# Replacements in an antibody against an AsnC/Lrp domain protein

The target was a protein from the TACK group of archaea that contains the ligand binding domain of AsnC/Lrp transcription regulators.

Target sequence: MILVSACVLIRTSHGKFKEAVERIQQIKGVARVFPVLGRYDAVADVECPSISELGSTVVRISRLAGVVFTETLVEVQKQE

The site spanned helical residues Glu22, Arg23, Gln25, Gln26, Ser56, Arg60 and Arg63, and loop residues Ile27, Lys28, Leu64 and Ala65.

The binder was an antibody Fv. Its residues are marked HC (heavy chain) or LC (light chain) and numbered sequentially along each.

Starting design: VH: EVTLKESGPALVKPTQTLTLTCTFSGFDLSTDPVAVGWIRQPPGKALEWLANIDRNDEKYYNPSLKNRLTISKDTSKNQVVLTMTNMDPVDTATYYCARVWDGSLDVWGQGTMVTVSS VL: DIQMTQSPSSLSASVGDRVTITCLASEDIYYELAWYQQKPGKAPKLLIYAADILESGVPSRFSGSGSGTDYTLTISSLQPEDFATYYCQQENIKPMTFGGGTKVEIK

The two are predicted to dock like this:
């Protein structure tokens, strides 16, 4: 089975980080979410059966309370 | 397949404590990003949420009933237990347990009717 | 607590009708809304979660929409098996809360 994989970079509003991360972890398609330092506050690893489902998952993350901005980096398929 | 089933007494006298057990299968409350919740429904009335317990053993209660409710889990037995003290005839309802996943109750037990009367 | 106001409380409709049920939250719930169908004597069944995502196995005549505080369940062409009571539910902020229900009846 081939999954579509992406990493979603997440910025949260001040004081909402823990709540947002806990909720993102529960979203179907999110394999894990972990804090980072820098321009963003967290990264979510997303694995879905299709690009359509990846898009839906990204939209769901972006519209959560406490999520201010997201950027999605879709994994480039393996090169031979 | 995910299933949940409620068990407990069908009849309780006023002031007694109700203990309900939810036995589930098809998921792991110690590791999966899910919770188990209890919901009740008086005859002919709307649904009312009672309590949740998640994989981190964090417990959430309906504030209007907070002093009367205790929720616990035994993940080795795949069970969640709800205790409700000082039962009253107004607490007569069907009691459901359900899996909470991704913000919603995606699988429900069949429910168990609890009647509170003298 | 977030209060969920469901309207109408009941409605009568014919097979083939388009049915719309509205759920109003007392504050923004950020699409964290689910819809359930309940038939007499049965447990509720999840239809839609995250405001607009259809649960697996649910017929495509059911759809959800809305944002902010205003959410809608639509049944595009009512079928005989759709006569039931419908509930909305939010879990943006604990405690989880339900609407009062909408009973969909024949005629």

Everything said here about structures and binding comes from computational prediction, not measurement. Each variant was built on the running best and compared with it.

## LC p.Tyr49Asn

Asparagine replaced LC Tyr49, a framework residue resting against target Lys28 and Arg60. The prediction disfavoured this variant. Asparagine only grazed Arg60, probably lacking the reach to cover both long side chains.

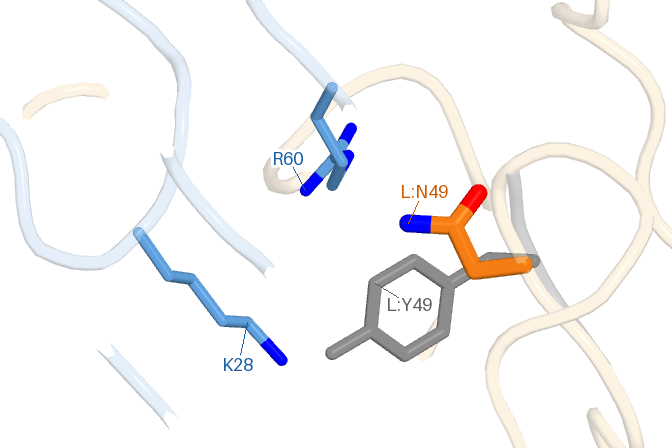
LC p.Tyr49Asn, with the old side chain gray, the new one orange, and target Lys28 and Arg60 blue. Only one of the repeated predictions is pictured each time, with dashes for its possible hydrogen bonds; some don't hold up in repeat predictions, and the text doesn't count them.

## HC p.Asp102Gln

HC Asp102, in CDR-H3, formed salt bridges with target Arg23 and Arg60, made backbone-mediated hydrogen bonds with Arg23 and Lys28, and lay against Ile27 and Lys28. The glutamine form was predicted to grip far less tightly. It could not be placed reliably on the target, suggesting that the short, charged aspartate anchored the interface.

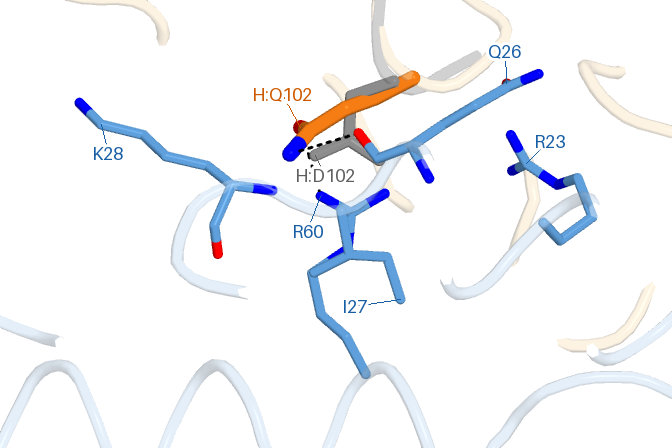
HC p.Asp102Gln with target Arg23, Ile27, Lys28 and Arg60.

## HC p.Trp101Tyr

Next door, tyrosine replaced HC Trp101, which leaned on target Lys28. This variant was a stronger predicted binder and became the running best. Tyrosine also leaned on Lys28, so the contacts did not clearly explain the gain.

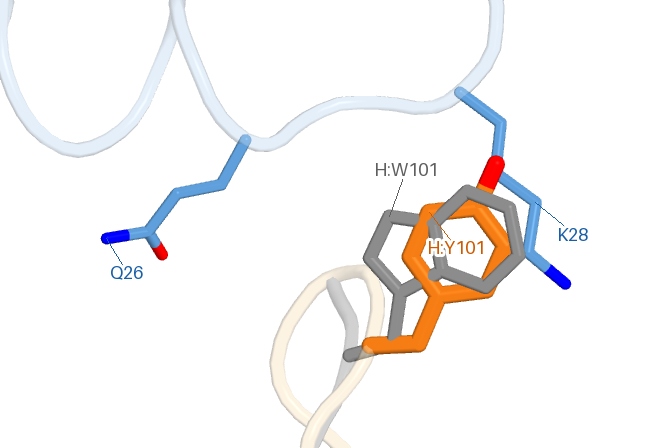
HC p.Trp101Tyr beside target Gln26 and Lys28.

## LC p.Tyr31Asp

In CDR-L1, LC Tyr31 lay against target Arg63. With aspartate there, the modelled interaction was heavily disfavoured, and no dependable binding arrangement emerged. Although an acid can pair with arginine, the broad ring apparently suited this spot better.

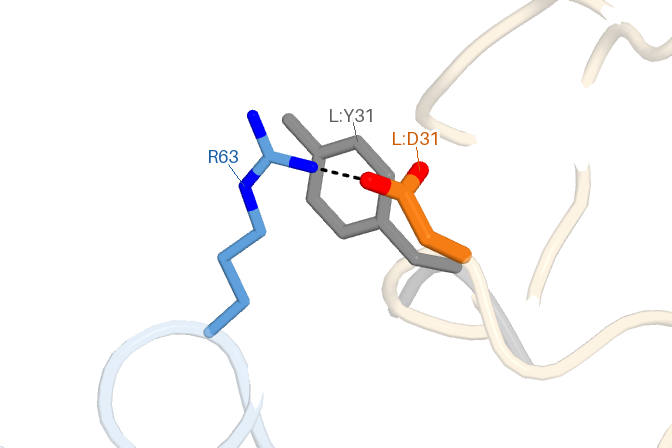
LC p.Tyr31Asp beside target Arg63.

## HC p.Tyr101Glu and LC p.Tyr49Ser

Glutamate replaced HC Tyr101 and serine replaced LC Tyr49. Both tyrosines touched target Lys28, with LC Tyr49 now also hydrogen bonding to it. This form had a much looser predicted grip, and its position was uncertain. Losing the aromatic surfaces around Lys28 was a plausible cause, though neither replacement could be blamed alone.

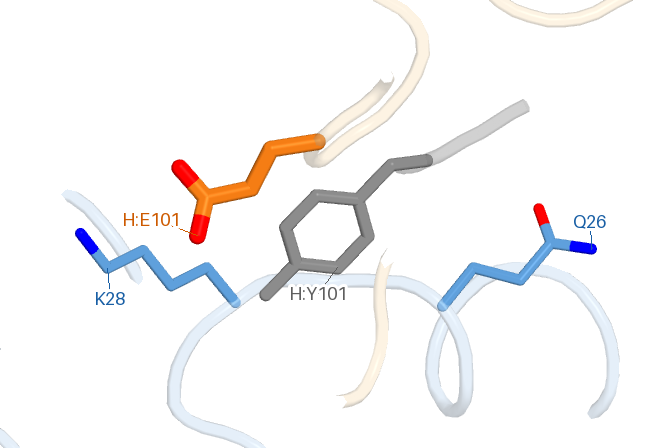
HC p.Tyr101Glu beside target Gln26 and Lys28.

## LC p.Ile53Gln and LC p.Glu91Gln

Glutamine replaced both LC Ile53, which touched target Arg60 from CDR-L2, and LC Glu91, a CDR-L3 residue without consistent target contact. The variant was a stronger computed binder, and both replacements were carried forward.

LC Gln53 still met Arg60, LC Gln91 found no steady partner, and LC Tyr49 regained its contact with Arg60. A polar amide may suit the arginine's surroundings, but the two replacements were never tested separately.

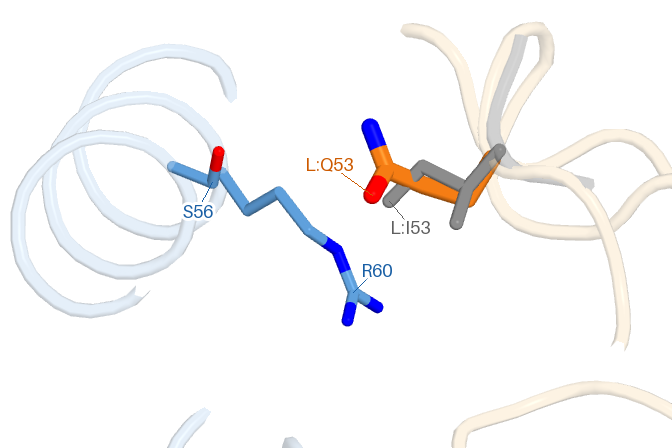
LC p.Ile53Gln beside target Ser56 and Arg60.

## HC p.Tyr101Arg and LC p.Tyr30Phe

Arginine replaced HC Tyr101 against target Lys28, while phenylalanine replaced LC Tyr30, which covered target Leu64 and Ala65 from CDR-L1. Interaction was predicted to be disfavoured. Phenylalanine kept those hydrophobic contacts, whereas arginine made no lasting contact. Repulsion from Lys28 may have contributed, as may the hydroxyl lost from LC Tyr30.

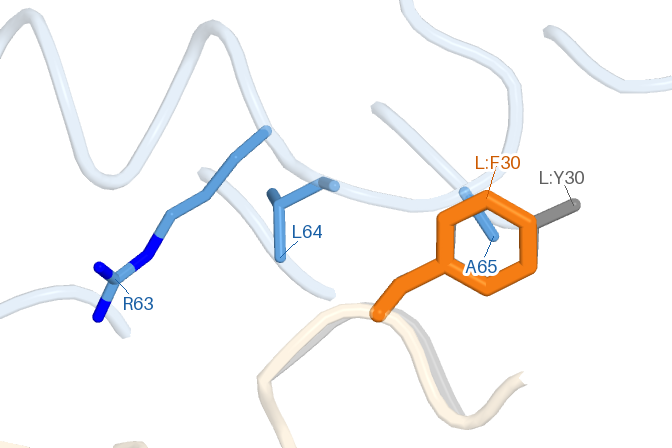
LC p.Tyr30Phe with target Arg63, Leu64 and Ala65.

## HC p.Asp102Leu

Leucine replaced HC Asp102, the acid bridging target Arg23 and Arg60. This form was expected to hold the target far less tightly, and it yielded no trustworthy complex. Leucine branches like aspartate but cannot form salt bridges, so shape alone seemed insufficient.

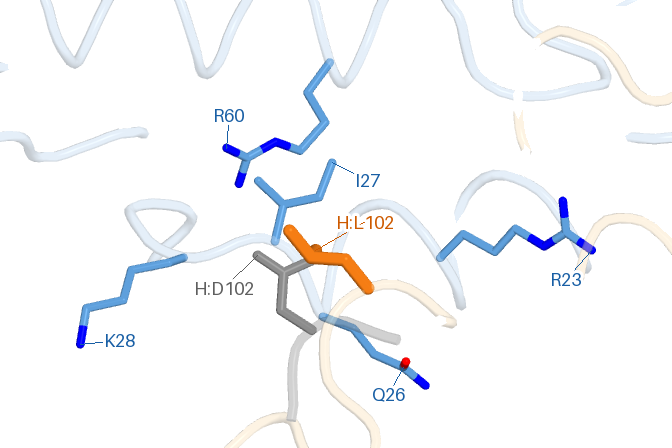
HC p.Asp102Leu with target Arg23, Ile27, Lys28 and Arg60.

## HC p.Tyr101Val and LC p.Tyr30Met

HC Tyr101, against target Lys28, became valine, and LC Tyr30, against target Leu64 and Ala65, became methionine. The variant was a much weaker predicted binder than the running best. Its placement was unresolved, perhaps because removing both rings cost too much packing surface.

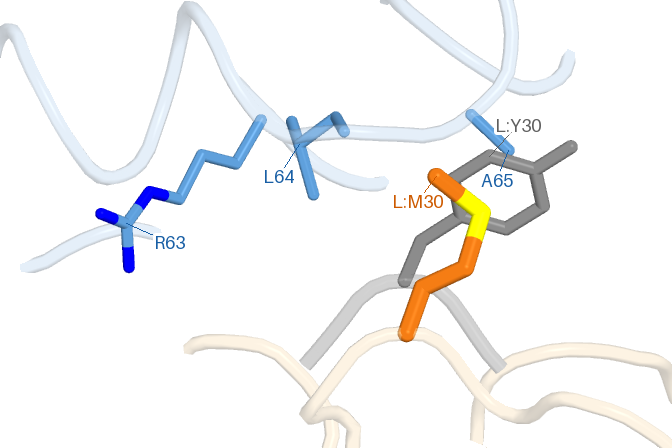
LC p.Tyr30Met with target Arg63, Leu64 and Ala65.

## HC p.Gly103Asp

Aspartate replaced HC Gly103, a CDR-H3 residue that just brushed target Arg23. The computed interaction was less favourable. The new acid pressed against Arg23 and formed a salt bridge, but the backbone of HC Asp102 lost its hydrogen bond to that arginine. Glycine's flexibility may have allowed a loop shape worth more than the added charge pair.

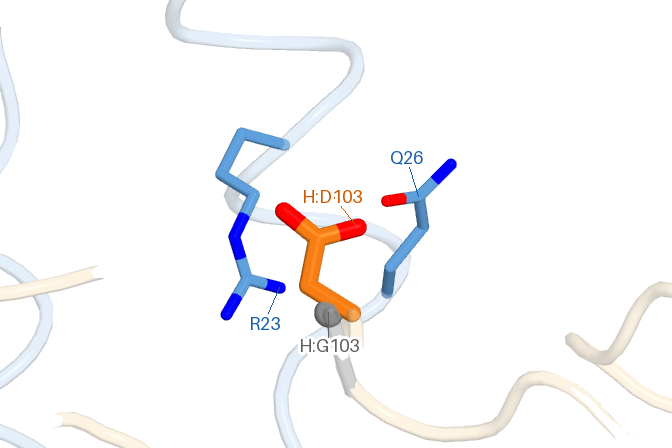
HC p.Gly103Asp beside target Arg23 and Gln26.

## HC p.Asp102Tyr

Tyrosine replaced HC Asp102 in its network with target Arg23, Ile27, Lys28 and Arg60. The predicted grip was far looser, with no convincing bound structure. Like glutamine and leucine, tyrosine is neutral and larger than aspartate, so charge, size or both probably mattered.

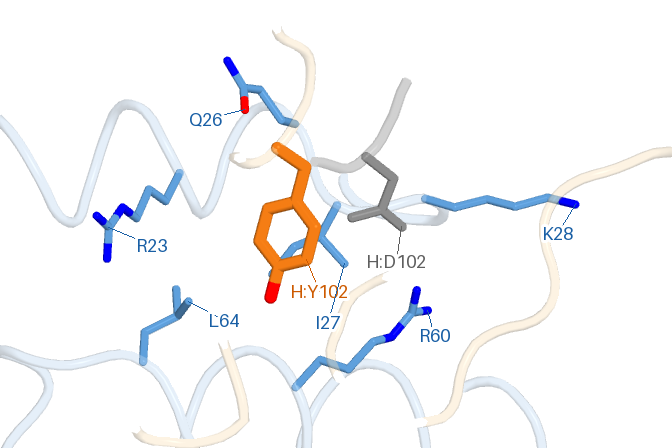
HC p.Asp102Tyr with target Arg23, Lys28, Arg60 and Leu64.

## LC p.Tyr31Asp on the updated design

Aspartate again replaced LC Tyr31 against target Arg63, now with LC Gln53 and LC Gln91 present. The variant was modelled as a far weaker binder and again lacked a reliable placement. The apparent need for the ring held in both backgrounds.

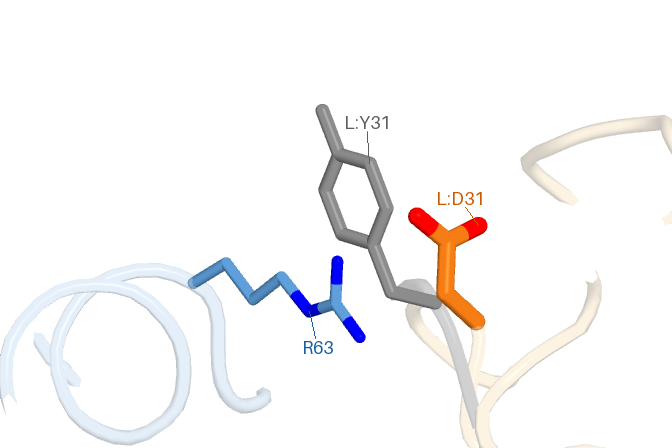
LC p.Tyr31Asp next to target Arg63.

## LC p.Tyr30Val

Valine replaced LC Tyr30 over target Leu64 and Ala65. Binding was disfavoured in the prediction. Valine still touched both residues, but its smaller surface presumably covered them less fully.

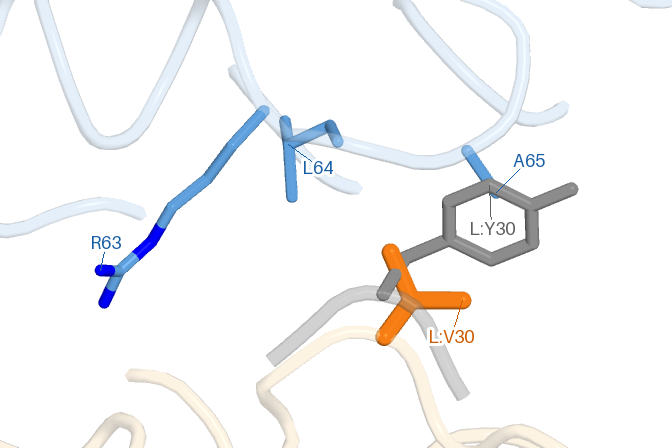
LC p.Tyr30Val with target Arg63, Leu64 and Ala65.

## LC p.Ala50Glu

LC Ala50, in CDR-L2, sat against target Arg60 and hydrogen bonded through its backbone to Arg63. The glutamate form was computed to grip much less tightly, and its binding geometry was uncertain. Despite the nearby positive charges, there was probably too little room for a long side chain.

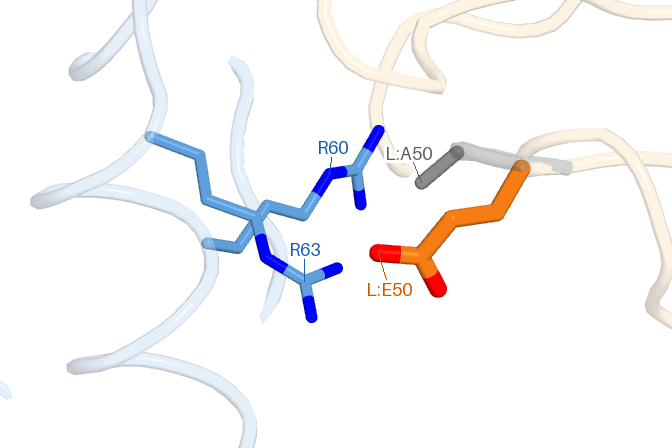
LC p.Ala50Glu beside target Arg60 and Arg63.

## LC p.Asp52Glu

In the same loop, glutamate replaced LC Asp52, a salt bridge partner of target Arg63. Predicted binding was about the same, and the running best stayed unchanged. The salt bridge survived, although LC Gln53 lost contact with target Arg60. This position seemed to tolerate either length of acid.

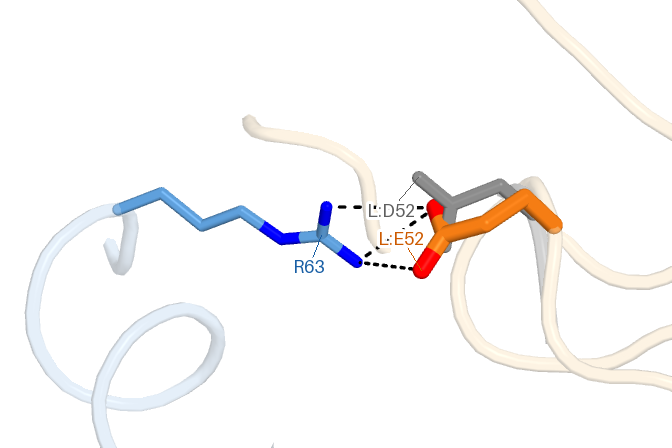
LC p.Asp52Glu beside target Arg63.

## HC p.Pro33Asn

Asparagine replaced HC Pro33, which skimmed target Gln25 from CDR-H1. The modelled interaction was essentially unaffected, and the replacement was not kept. Asparagine hydrogen bonded to the Gln25 backbone, perhaps merely exchanging a bond to water for a similar bond to protein.

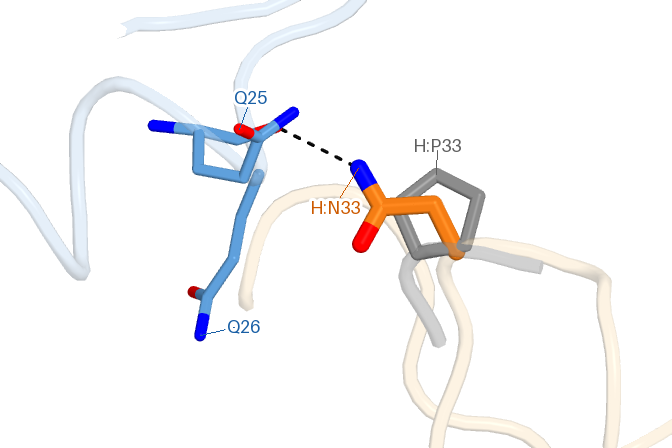
HC p.Pro33Asn beside target Gln25 and Gln26.

## LC p.Pro95Asn

Asparagine replaced LC Pro95, a CDR-L3 residue with no regular target contact. This form was predicted to grip more tightly and became the running best.

LC Asn95 had no steady partner either, but LC Ile93 now rested on target Gln26, and LC Lys94 formed a salt bridge with target Glu22. Removing proline's backbone constraint likely let the loop settle against the helix.

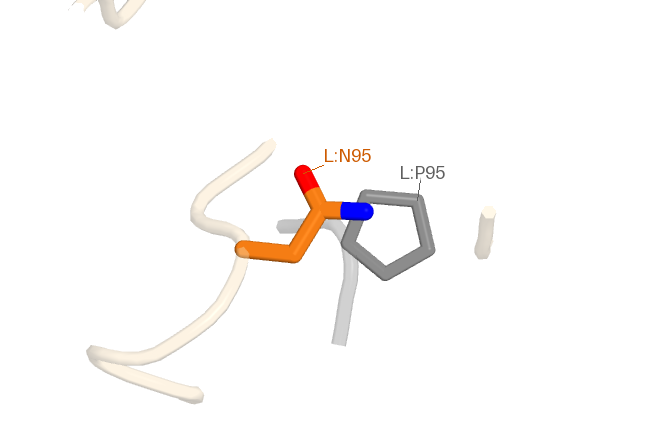
LC p.Pro95Asn, with no target residue near enough to be drawn.

## LC p.Tyr30Met

Methionine replaced LC Tyr30 over target Leu64 and Ala65, this time alone. The variant was a weaker predicted binder than the running best. Methionine retained only the Ala65 contact, and LC Glu32 also lost touch with Leu64. A flexible chain probably supported this patch less well than a ring.

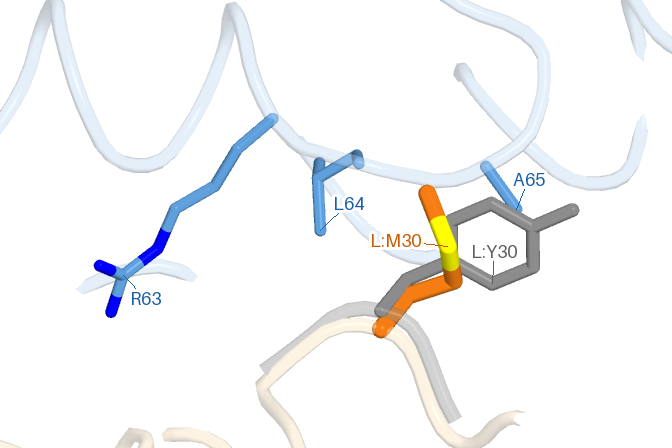
LC p.Tyr30Met near target Arg63, Leu64 and Ala65.

## The design with HC p.Trp101Tyr and LC p.Ile53Gln, p.Glu91Gln and p.Pro95Asn

The overall best design carried these four replacements. It was predicted to bind far better than the start, and its interface was modelled with confidence.

Final design: VH: EVTLKESGPALVKPTQTLTLTCTFSGFDLSTDPVAVGWIRQPPGKALEWLANIDRNDEKYYNPSLKNRLTISKDTSKNQVVLTMTNMDPVDTATYYCARVYDGSLDVWGQGTMVTVSS VL: DIQMTQSPSSLSASVGDRVTITCLASEDIYYELAWYQQKPGKAPKLLIYAADQLESGVPSRFSGSGSGTDYTLTISSLQPEDFATYYCQQQNIKNMTFGGGTKVEIK

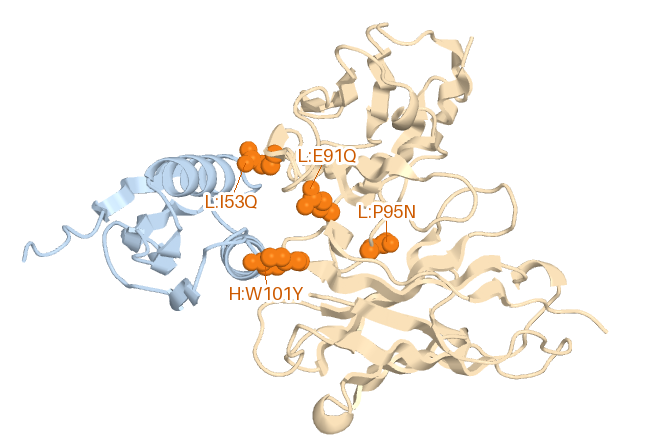
The final complex, with the target pale blue, the binder pale orange, and side chains that differ from the start as orange spheres.

## What this target wants from a binder

The predictions favoured precisely placed acids against the target's basic residues. Aspartate at HC 102, bridging Arg23 and Arg60, far outperformed every alternative tried. Either acid at LC 52 served Arg63. LC Glu32 and LC Glu55 paired with target Arg23 and Lys28 respectively, though neither was varied.

They also favoured tyrosines for packing: HC 101 on target Lys28, LC 49 on Lys28 and Arg60, LC 31 on Arg63, and LC 30 on Leu64 and Ala65. Glutamines at LC 53 and LC 91 helped as a pair, and asparagine at LC 95 apparently let its neighbours reach target Glu22 and Gln26.

The predictions argued against trading those tyrosines for smaller or charged side chains, and against putting acids in place of the compact LC Ala50 and HC Gly103. Even on this positively charged site, every variant that added a negative charge was predicted to bind less well.